Fitting a minibinder to an ascorbate-specific EIIA protein

The surface covered by this binder was a patch of largely hydrophobic side chains, with a helix along one side and a rim of loops and polar residues along the other. It belonged to the ascorbate-specific PTS system EIIA component from Priestia.

Target sequence: MLIKLLSKNQRIMFEDKPITWVESIEKVSKPLLNESAIKESYVQKMIDNVNDLGPYIVIAPKIALAHARPEDGVNEMGLSLLVSKEPVKFSEKEEHNAQLIFALAATDSVSHLSLLSDLAQIFSDQANIDSLCELRTPEEVLQFISKCLGVVE

Starting binder sequence: RKMTYGNTDIDYDPETLKGTMFFRNVKMPDPKAPPFNALVEFAIEDGEFIIKSIRGYDLDGNEIELTKQERFKVKLEAVPAAPEVKLLR

Predicted starting complex, target first:
């Protein structure tokens, strides 16, 4: 599921300049907005959640999973990735810095669970997170993910 | 104060700012890996959602040791569920 969602047009983006965490969520959301997988309200709710609950979306060093509730504005399931050259700071603590920022849109409370299984297989190992941060093209990212999941294209 | 969110039961006490999420029938990508249940203890500390512990159980209720991948999967399921805690104030 992970490769299928990220293989869609423009779902893997790169940023070379320092940006704020709000800007990172806005940028990573653009492909999903452009294809109407999510509404603008979903982007705002993702930002509100970080303000309300702190940087809980930083799931391991260097990786964040931005999301909101399906009811907050999801039309269809989607995933996009922003690879930032510079750390995006989600708080004053270095442990909340991220360079891989995903935006996840799920249509209900269970449909995304197999996607989370794929993410867990790859990103439970910090070395895979660190390696992905160094990639610079969508093709490199998809090839790396395919290797990690054991998928031959 | 209690709710069900998908495969997850959330229990949160707004007086102590502590709660649990109980995840039922968590499955890994390897079809030979048995499904399990998981208990996450969390707190709201200085306005921040903090996972305090993750414990695993087989489907008969016996505590088991979770692999690194399994712990990460449970963490990934807890993160999308965290906004539901705001509804249990």
């Amino acid at each position: 599921m992970l490769i299928k969602l990220l293989s869609k047009n423009q779902r893997i983006m790169f940023e070379d300049k320092p940006i704020t965490w709000v800007e990172s969520i806005e940028k990573v959301s653009k492909p999903l907005l452009n294809e109407s997988a999510i509404k603008e309200s979903y982007v705002q709710k993702m930002i509100d959640n970080v303000n309300d609950l702190g940087p809980y979306i930083v799931i391991a060093p260097k990786i964040a999973l931005a999301h909101a509730r399906p009811e907050d504005g999801v039309n269809e399931m989607g995933l996009s990735l922003l690879v930032s050259k510079e750390p995006v700071k989600f708080s004053e603590k270095e442990e909340h810095n991220a360079q891989l920022i995903f935006a996840l849109a799920a249509t209900d409370s269970v449909s995304h669970l197999s996607l989370l299984s794929d993410l867990a297989q790859i990103f439970s190992d910090q070395a895979n997170i660190d390696s992905l941060c160094e990639l610079r093209t969508p093709e490199e990212v998809l090839q790396f993910i395919s290797k990690c999941l054991g998928v031959v294209e | 104060r209690k709710m069900t969110y998908g495969n997850t039961d959330i229990d949160y006490d707004p007086e102590t700012l502590k709660g649990t999420m109980f995840f039922r029938n968590v499955k890994m990508p390897d079809p030979k890996a048995p499904p399990f249940n998981a208990l996450v203890e969390f707190a709201i500390e200085d306005g921040e959602f903090i996972i305090k512990s993750i414990r695993g159980y087989d489907l008969d209720g016996n505590e088991i040791e979770l692999t690194k991948q399994e712990r990460f999967k449970v963490k990934l399921e807890a993160v999308p569920a965290a906004p539901e805690v705001k509804l249990l104030r």

The 89-residue minibinder laid its helix across the patch, with a strand meeting the rim. At each step a script made changes to the parent sequence, meaning the best design so far. All structures and outcomes here were predicted by computer, and none was tested experimentally. Changed residues always belong to the binder, and their contact partners to the target.

The first step was Phe72Gln/Leu76Met. Phe72 had rested against the target's Ile59, Ala60, Ala120, Phe123 and Ser124, and Leu76 against Ile59, Leu116, Leu119 and Ala120. The variant was predicted to bind far worse and was dropped. Gln72 hydrogen-bonded to the Phe123 backbone but left Ile59 and Ala120, while Met76 traded Leu116 for Phe123. Poorer hydrophobic coverage was a likely cause, though neither change was isolated.

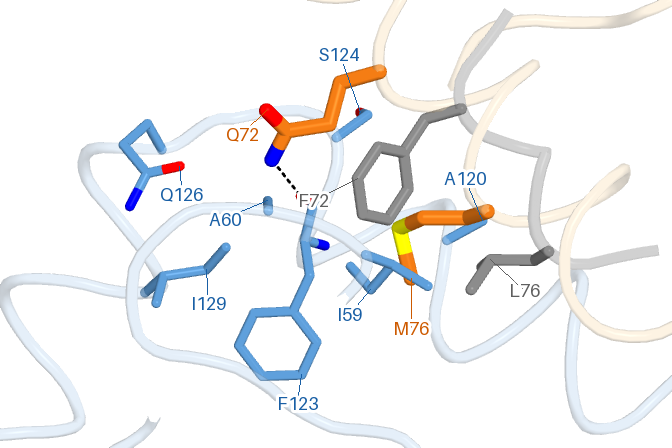
Phe72Gln/Leu76Met beside Ile59, Ala120 and Phe123, with old side chains gray, new ones orange and target residues blue. Each close-up shows one of several predicted models, with close polar atoms joined by dashes; some don't hold up in repeat predictions, and the text doesn't count them.

Next came Lys73Ile, where the helix lysine had touched Leu116, Ser117 and Ala120 and hydrogen-bonded to Ser117. This was a poorer predicted binder, so the parent sequence stayed. Ile73 only grazed Ser117 and Ala120, probably because a short, nonpolar side chain offers neither the reach nor the hydrogen bond of lysine.

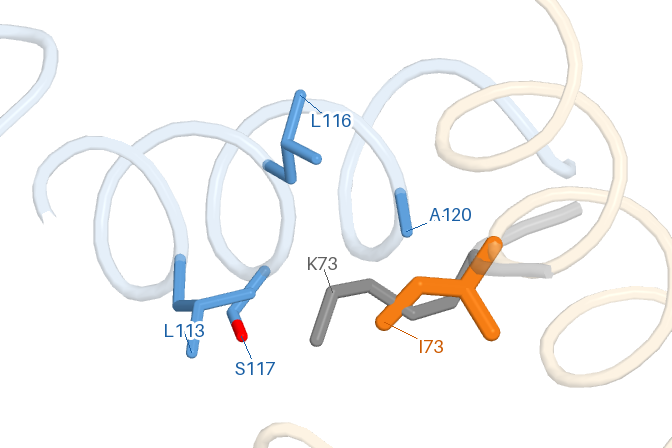
Lys73Ile with the target's Leu116, Ser117 and Ala120.

Pro83Gln/Lys86Val altered the far end of the helix. Pro83 had sat against Asn49, Leu53 and Tyr56, while Lys86 touched Leu53, hydrogen-bonded to Asn49 and formed a salt bridge with Asp52. The pair was expected to reduce affinity and was set aside. Gln83 met Ala68 and hydrogen-bonded to Asn49 and the Arg69 backbone, and Val86 kept only Leu53. The new bonds apparently did not repay what was lost.

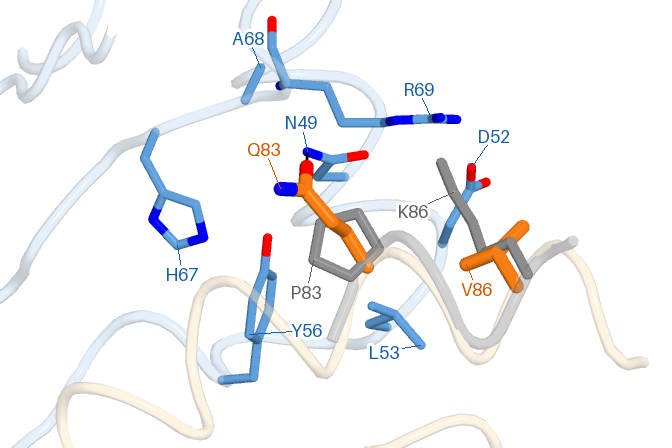
Pro83Gln/Lys86Val among the target's Asn49, Asp52, Leu53 and Arg69.

In Phe72Tyr/Glu84Arg, the ring lying between Ile59 and Phe123 gained a hydroxyl, and the helix glutamate that had formed a salt bridge with Arg69 became positive. The result was far inferior by the score and was discarded. Tyr72 lost Ile59, and Arg84 paired with Glu71 but lay close to Arg69. Charge repulsion, a hydroxyl in greasy surroundings, or both may have been responsible.

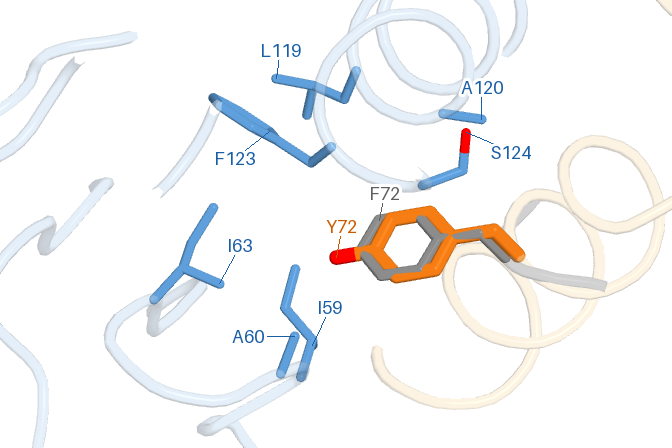
Phe72Tyr near the target's Ile59, Ala60 and Phe123.

Phe72Thr/Val79Ala replaced the same ring along with Val79, which had contacted Tyr56, Ile59 and His67 from the middle of the helix. Predicted binding was weaker, and the parent sequence stood. Thr72 reached only Ala120 and Phe123, Ala79 retained just the backbone hydrogen bond to His67, and the binder's Lys75 let go of Ile59. The smaller side chains probably left Ile59 poorly covered.

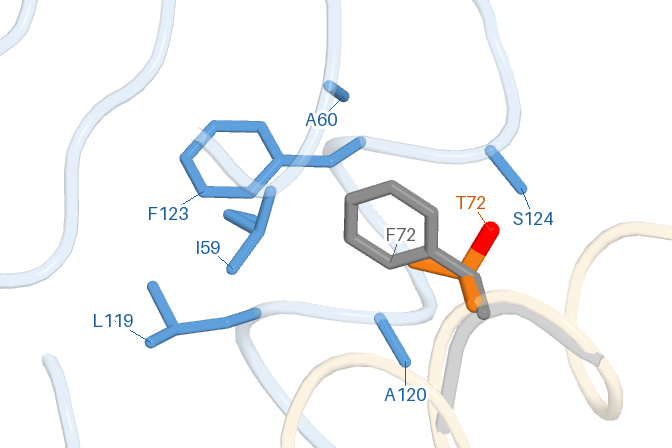
Phe72Thr with the target's Ile59, Ala120 and Phe123.

Leu76Glu changed the leucine seated among Ile59, Leu116, Leu119 and Ala120. This variant was predicted to bind much more weakly and was not kept. It could not be placed reliably on the target, so its contacts were unknown. Burying a carboxylate among hydrocarbon side chains is costly, which offered a plausible explanation.

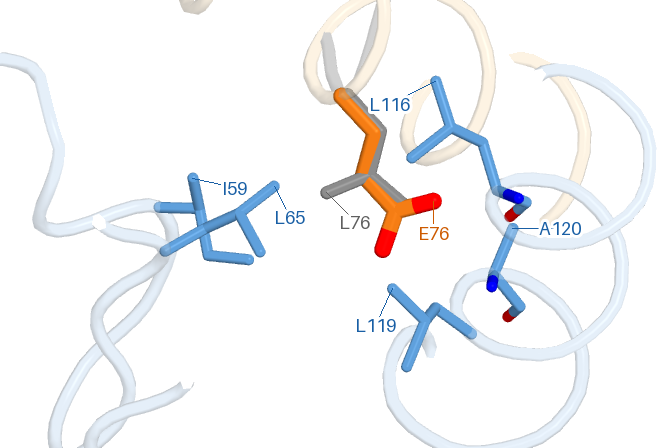
Leu76Glu, laid onto the earlier design's pose, among the target's Ile59, Leu116 and Leu119.

Gln69Glu/Glu84Tyr involved opposite ends of the helix, where Gln69 had touched Ser124 and Glu84 had paired with Arg69. The design was predicted to bind better and became the parent sequence. Glu69 lay against Ala120 and Gln121, while Tyr84 leaned on Arg69 and Glu71 and hydrogen-bonded to the latter. A ring lying against arginine may have more than replaced the salt bridge, but either change could have supplied the gain.

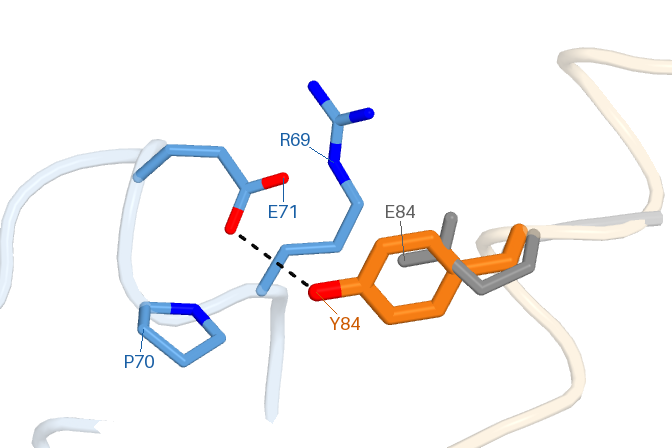
Glu84Tyr beside the target's Arg69, Pro70 and Glu71.

Then came Phe23His/Glu77Ile. Phe23, on a strand, had made no lasting contact with the target, and Glu77, on the helix, had touched Leu113. Together the changes were expected to enhance affinity, and both were carried forward. His23 still had no steady partner, Ile77 merely brushed Leu113 and Leu116, and the binder's Gly6 lost its backbone hydrogen bond to Ser109. The contacts did not explain the gain, although removing a charge near leucines might have helped.

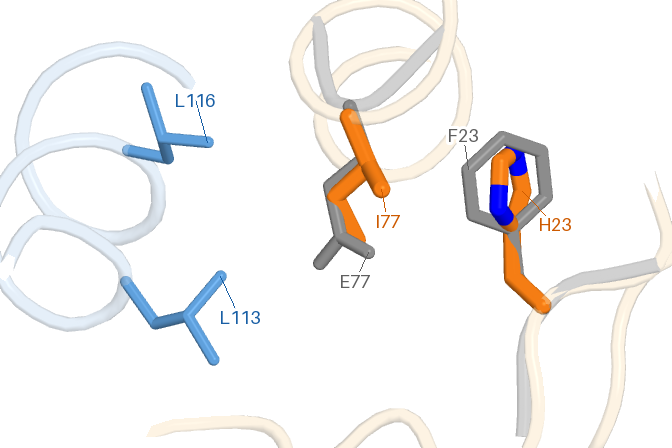
Phe23His/Glu77Ile with the target's Leu113 and Leu116.

Gly47Ala/Pro83Lys changed a loop glycine that had skimmed Asp52, Leu53 and Gly54, and the proline, which now met Asn49, Tyr56, His67 and Arg69. A far poorer predicted binder resulted, and it was dropped. No dependable arrangement of the complex emerged. Either larger side chain might have crowded the rim.

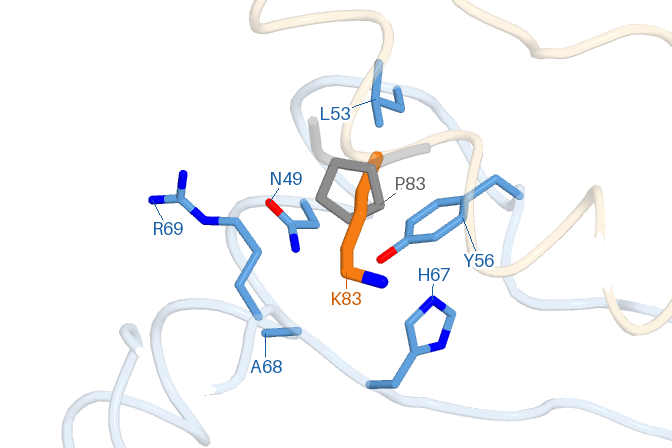
Pro83Lys near the target's Asn49, Tyr56 and Arg69.

Pro83Leu changed only that proline, in its seat by Asn49, Tyr56, His67 and Arg69. It was predicted to bind far worse, leaving the parent sequence in place. Leu83 kept those partners and added Ala68, but the binder's Glu69 lost Ala120 and Gln121, and its Tyr84 no longer rested on Glu71. Extra bulk here perhaps shifted the whole helix.

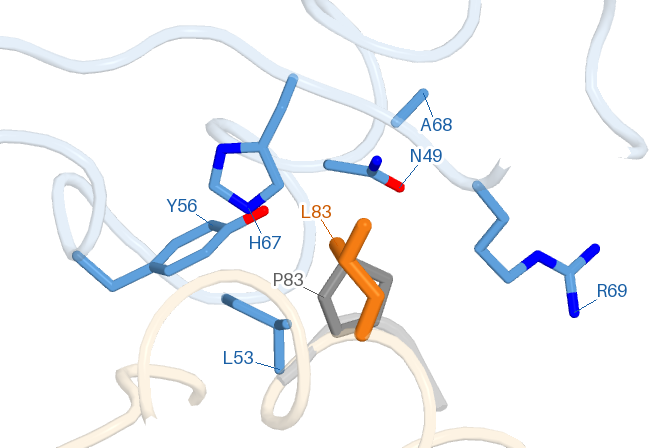
Pro83Leu among the target's Tyr56, His67, Ala68 and Arg69.

In Lys73Arg/Pro83Phe, the lysine bonded to Ser117 was changed together with the proline beside Tyr56. This pair was expected to reduce affinity sharply and was rejected. The binder's position was too uncertain to read contacts from. A ring too large for position 83 would fit the earlier steps, though the arginine may have contributed.

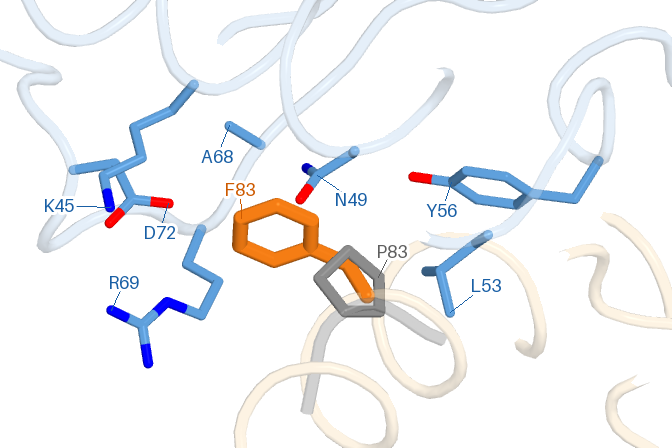
Pro83Phe, laid onto the earlier design's pose, near the target's Asn49, Tyr56 and Arg69.

Phe49Leu/Lys86Val followed. Phe49, on the strand at the rim, had covered Leu53 and Tyr56, with a backbone hydrogen bond to Leu53, and Lys86 had engaged Asn49, Asp52 and Leu53. By the score the variant was far inferior, and it was not retained. The backbone bond survived, but both new side chains touched only Leu53. Losing the aromatic contact and the lysine's polar bonds together was the likely cost.

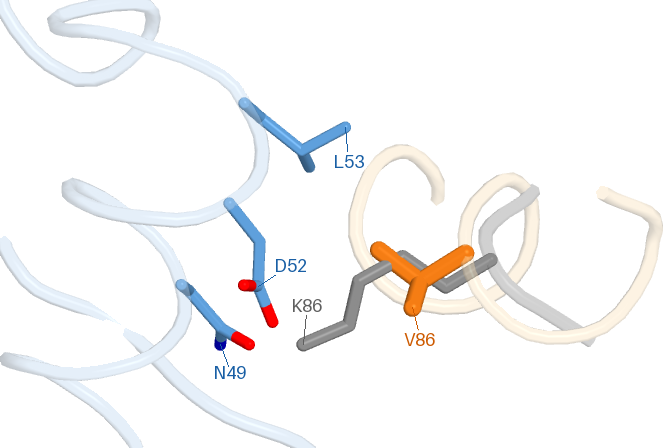
Lys86Val with the target's Asn49, Asp52 and Leu53.

Leu76Ile put an isomer in place of the leucine, which in this parent sequence touched Leu116, Leu119 and Ala120. It was predicted to bind more weakly, so leucine stayed. Ile76 gained Ile59 but lost Leu119, and the binder's Pro80 came away from His67. Shape seemed to matter as well as hydrophobicity, since isoleucine branches closer to the backbone.

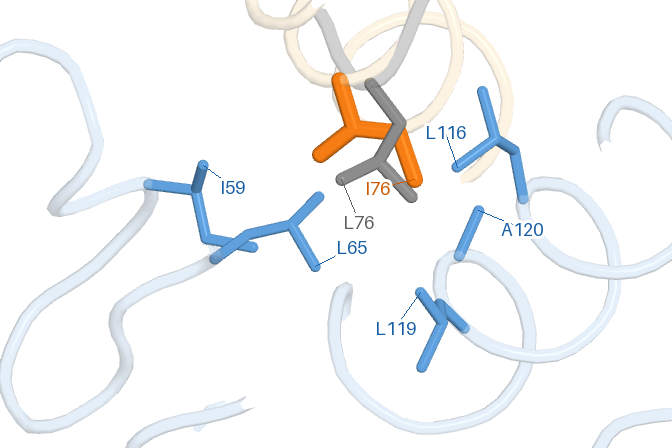
Leu76Ile among the target's Ile59, Leu116, Leu119 and Ala120.

Phe49Leu/Lys86Leu again replaced the ring over Leu53 and Tyr56 and the lysine bonded to Asn49 and Asp52. It gave a poorer predicted binder and was set aside. Leu49 held Leu53 but missed Tyr56, and Leu86 touched Asp52 and Leu53 without polar bonds. The setback was smaller than with Phe49Leu/Lys86Val, possibly because leucine reaches farther than valine and suits a helix better.

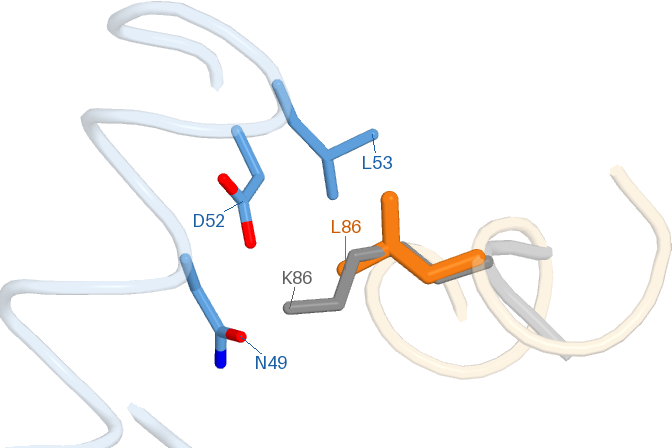
Lys86Leu beside the target's Asn49, Asp52 and Leu53.

Pro80Met changed a mid-helix proline that had touched only His67. The variant was predicted to bind more tightly and became the parent sequence. Met80 kept His67 and extended to Leu104, His112 and Leu116. Its long, flexible side chain probably filled a largely nonpolar recess beyond the reach of proline.

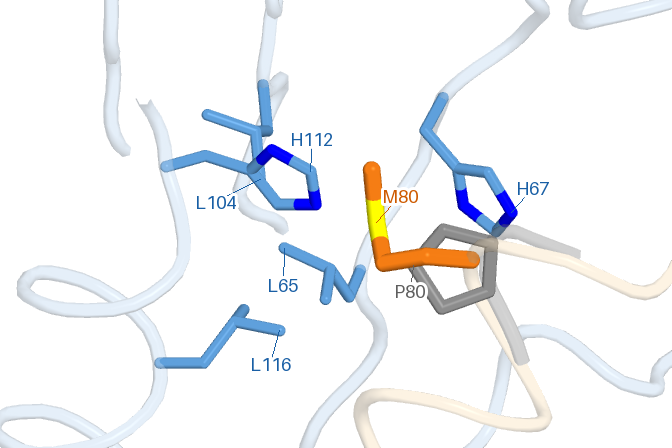
Pro80Met with the target's His67, Leu104, His112 and Leu116.

That design was the best overall. It carried Phe23His/Gln69Glu/Glu77Ile/Pro80Met/Glu84Tyr and was predicted to bind far better than the start, with a confidently modelled interface.

Final binder sequence: RKMTYGNTDIDYDPETLKGTMFHRNVKMPDPKAPPFNALVEFAIEDGEFIIKSIRGYDLDGNEIELTKEERFKVKLIAVMAAPYVKLLR

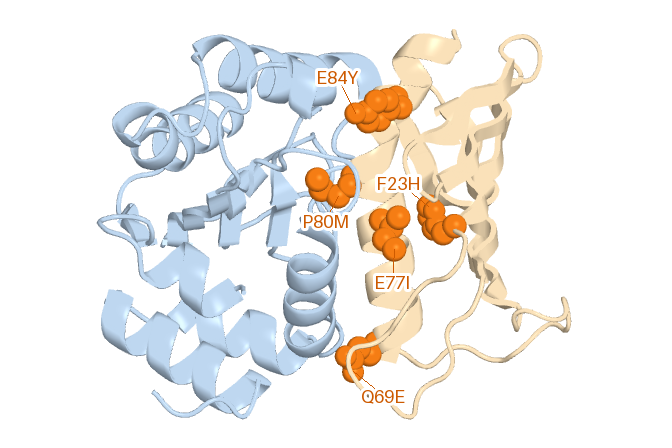
The whole final complex, with the target pale blue, the binder pale orange and side chains that differ from the start as orange spheres.

Against this target, the predictions favored a helix with a closely fitted hydrophobic face: phenylalanine at binder position 72, leucine at 76, valine at 79 and methionine at 80. Single changes supported the choices at 76 and 80, as well as compact proline at 83 and a lysine at 73 reaching the target's Ser117. The evidence for 72 and 79 came from paired changes.

Around the edge, also judging from pairs, the predictions favored binder Phe49 against target Tyr56, binder Tyr84 beside target Arg69 and Glu71, and binder Lys86 bonded to target Asn49 and Asp52. The binder's Glu69, His23 and Ile77 accompanied gains, but their separate worth remained unknown. The features to avoid, by these predictions, were charge or early branching at 76, bulk at 83, a short nonpolar residue at 73 and, less certainly, smaller or more polar residues at 72, positive charge at 84 and loss of the lysine at 86.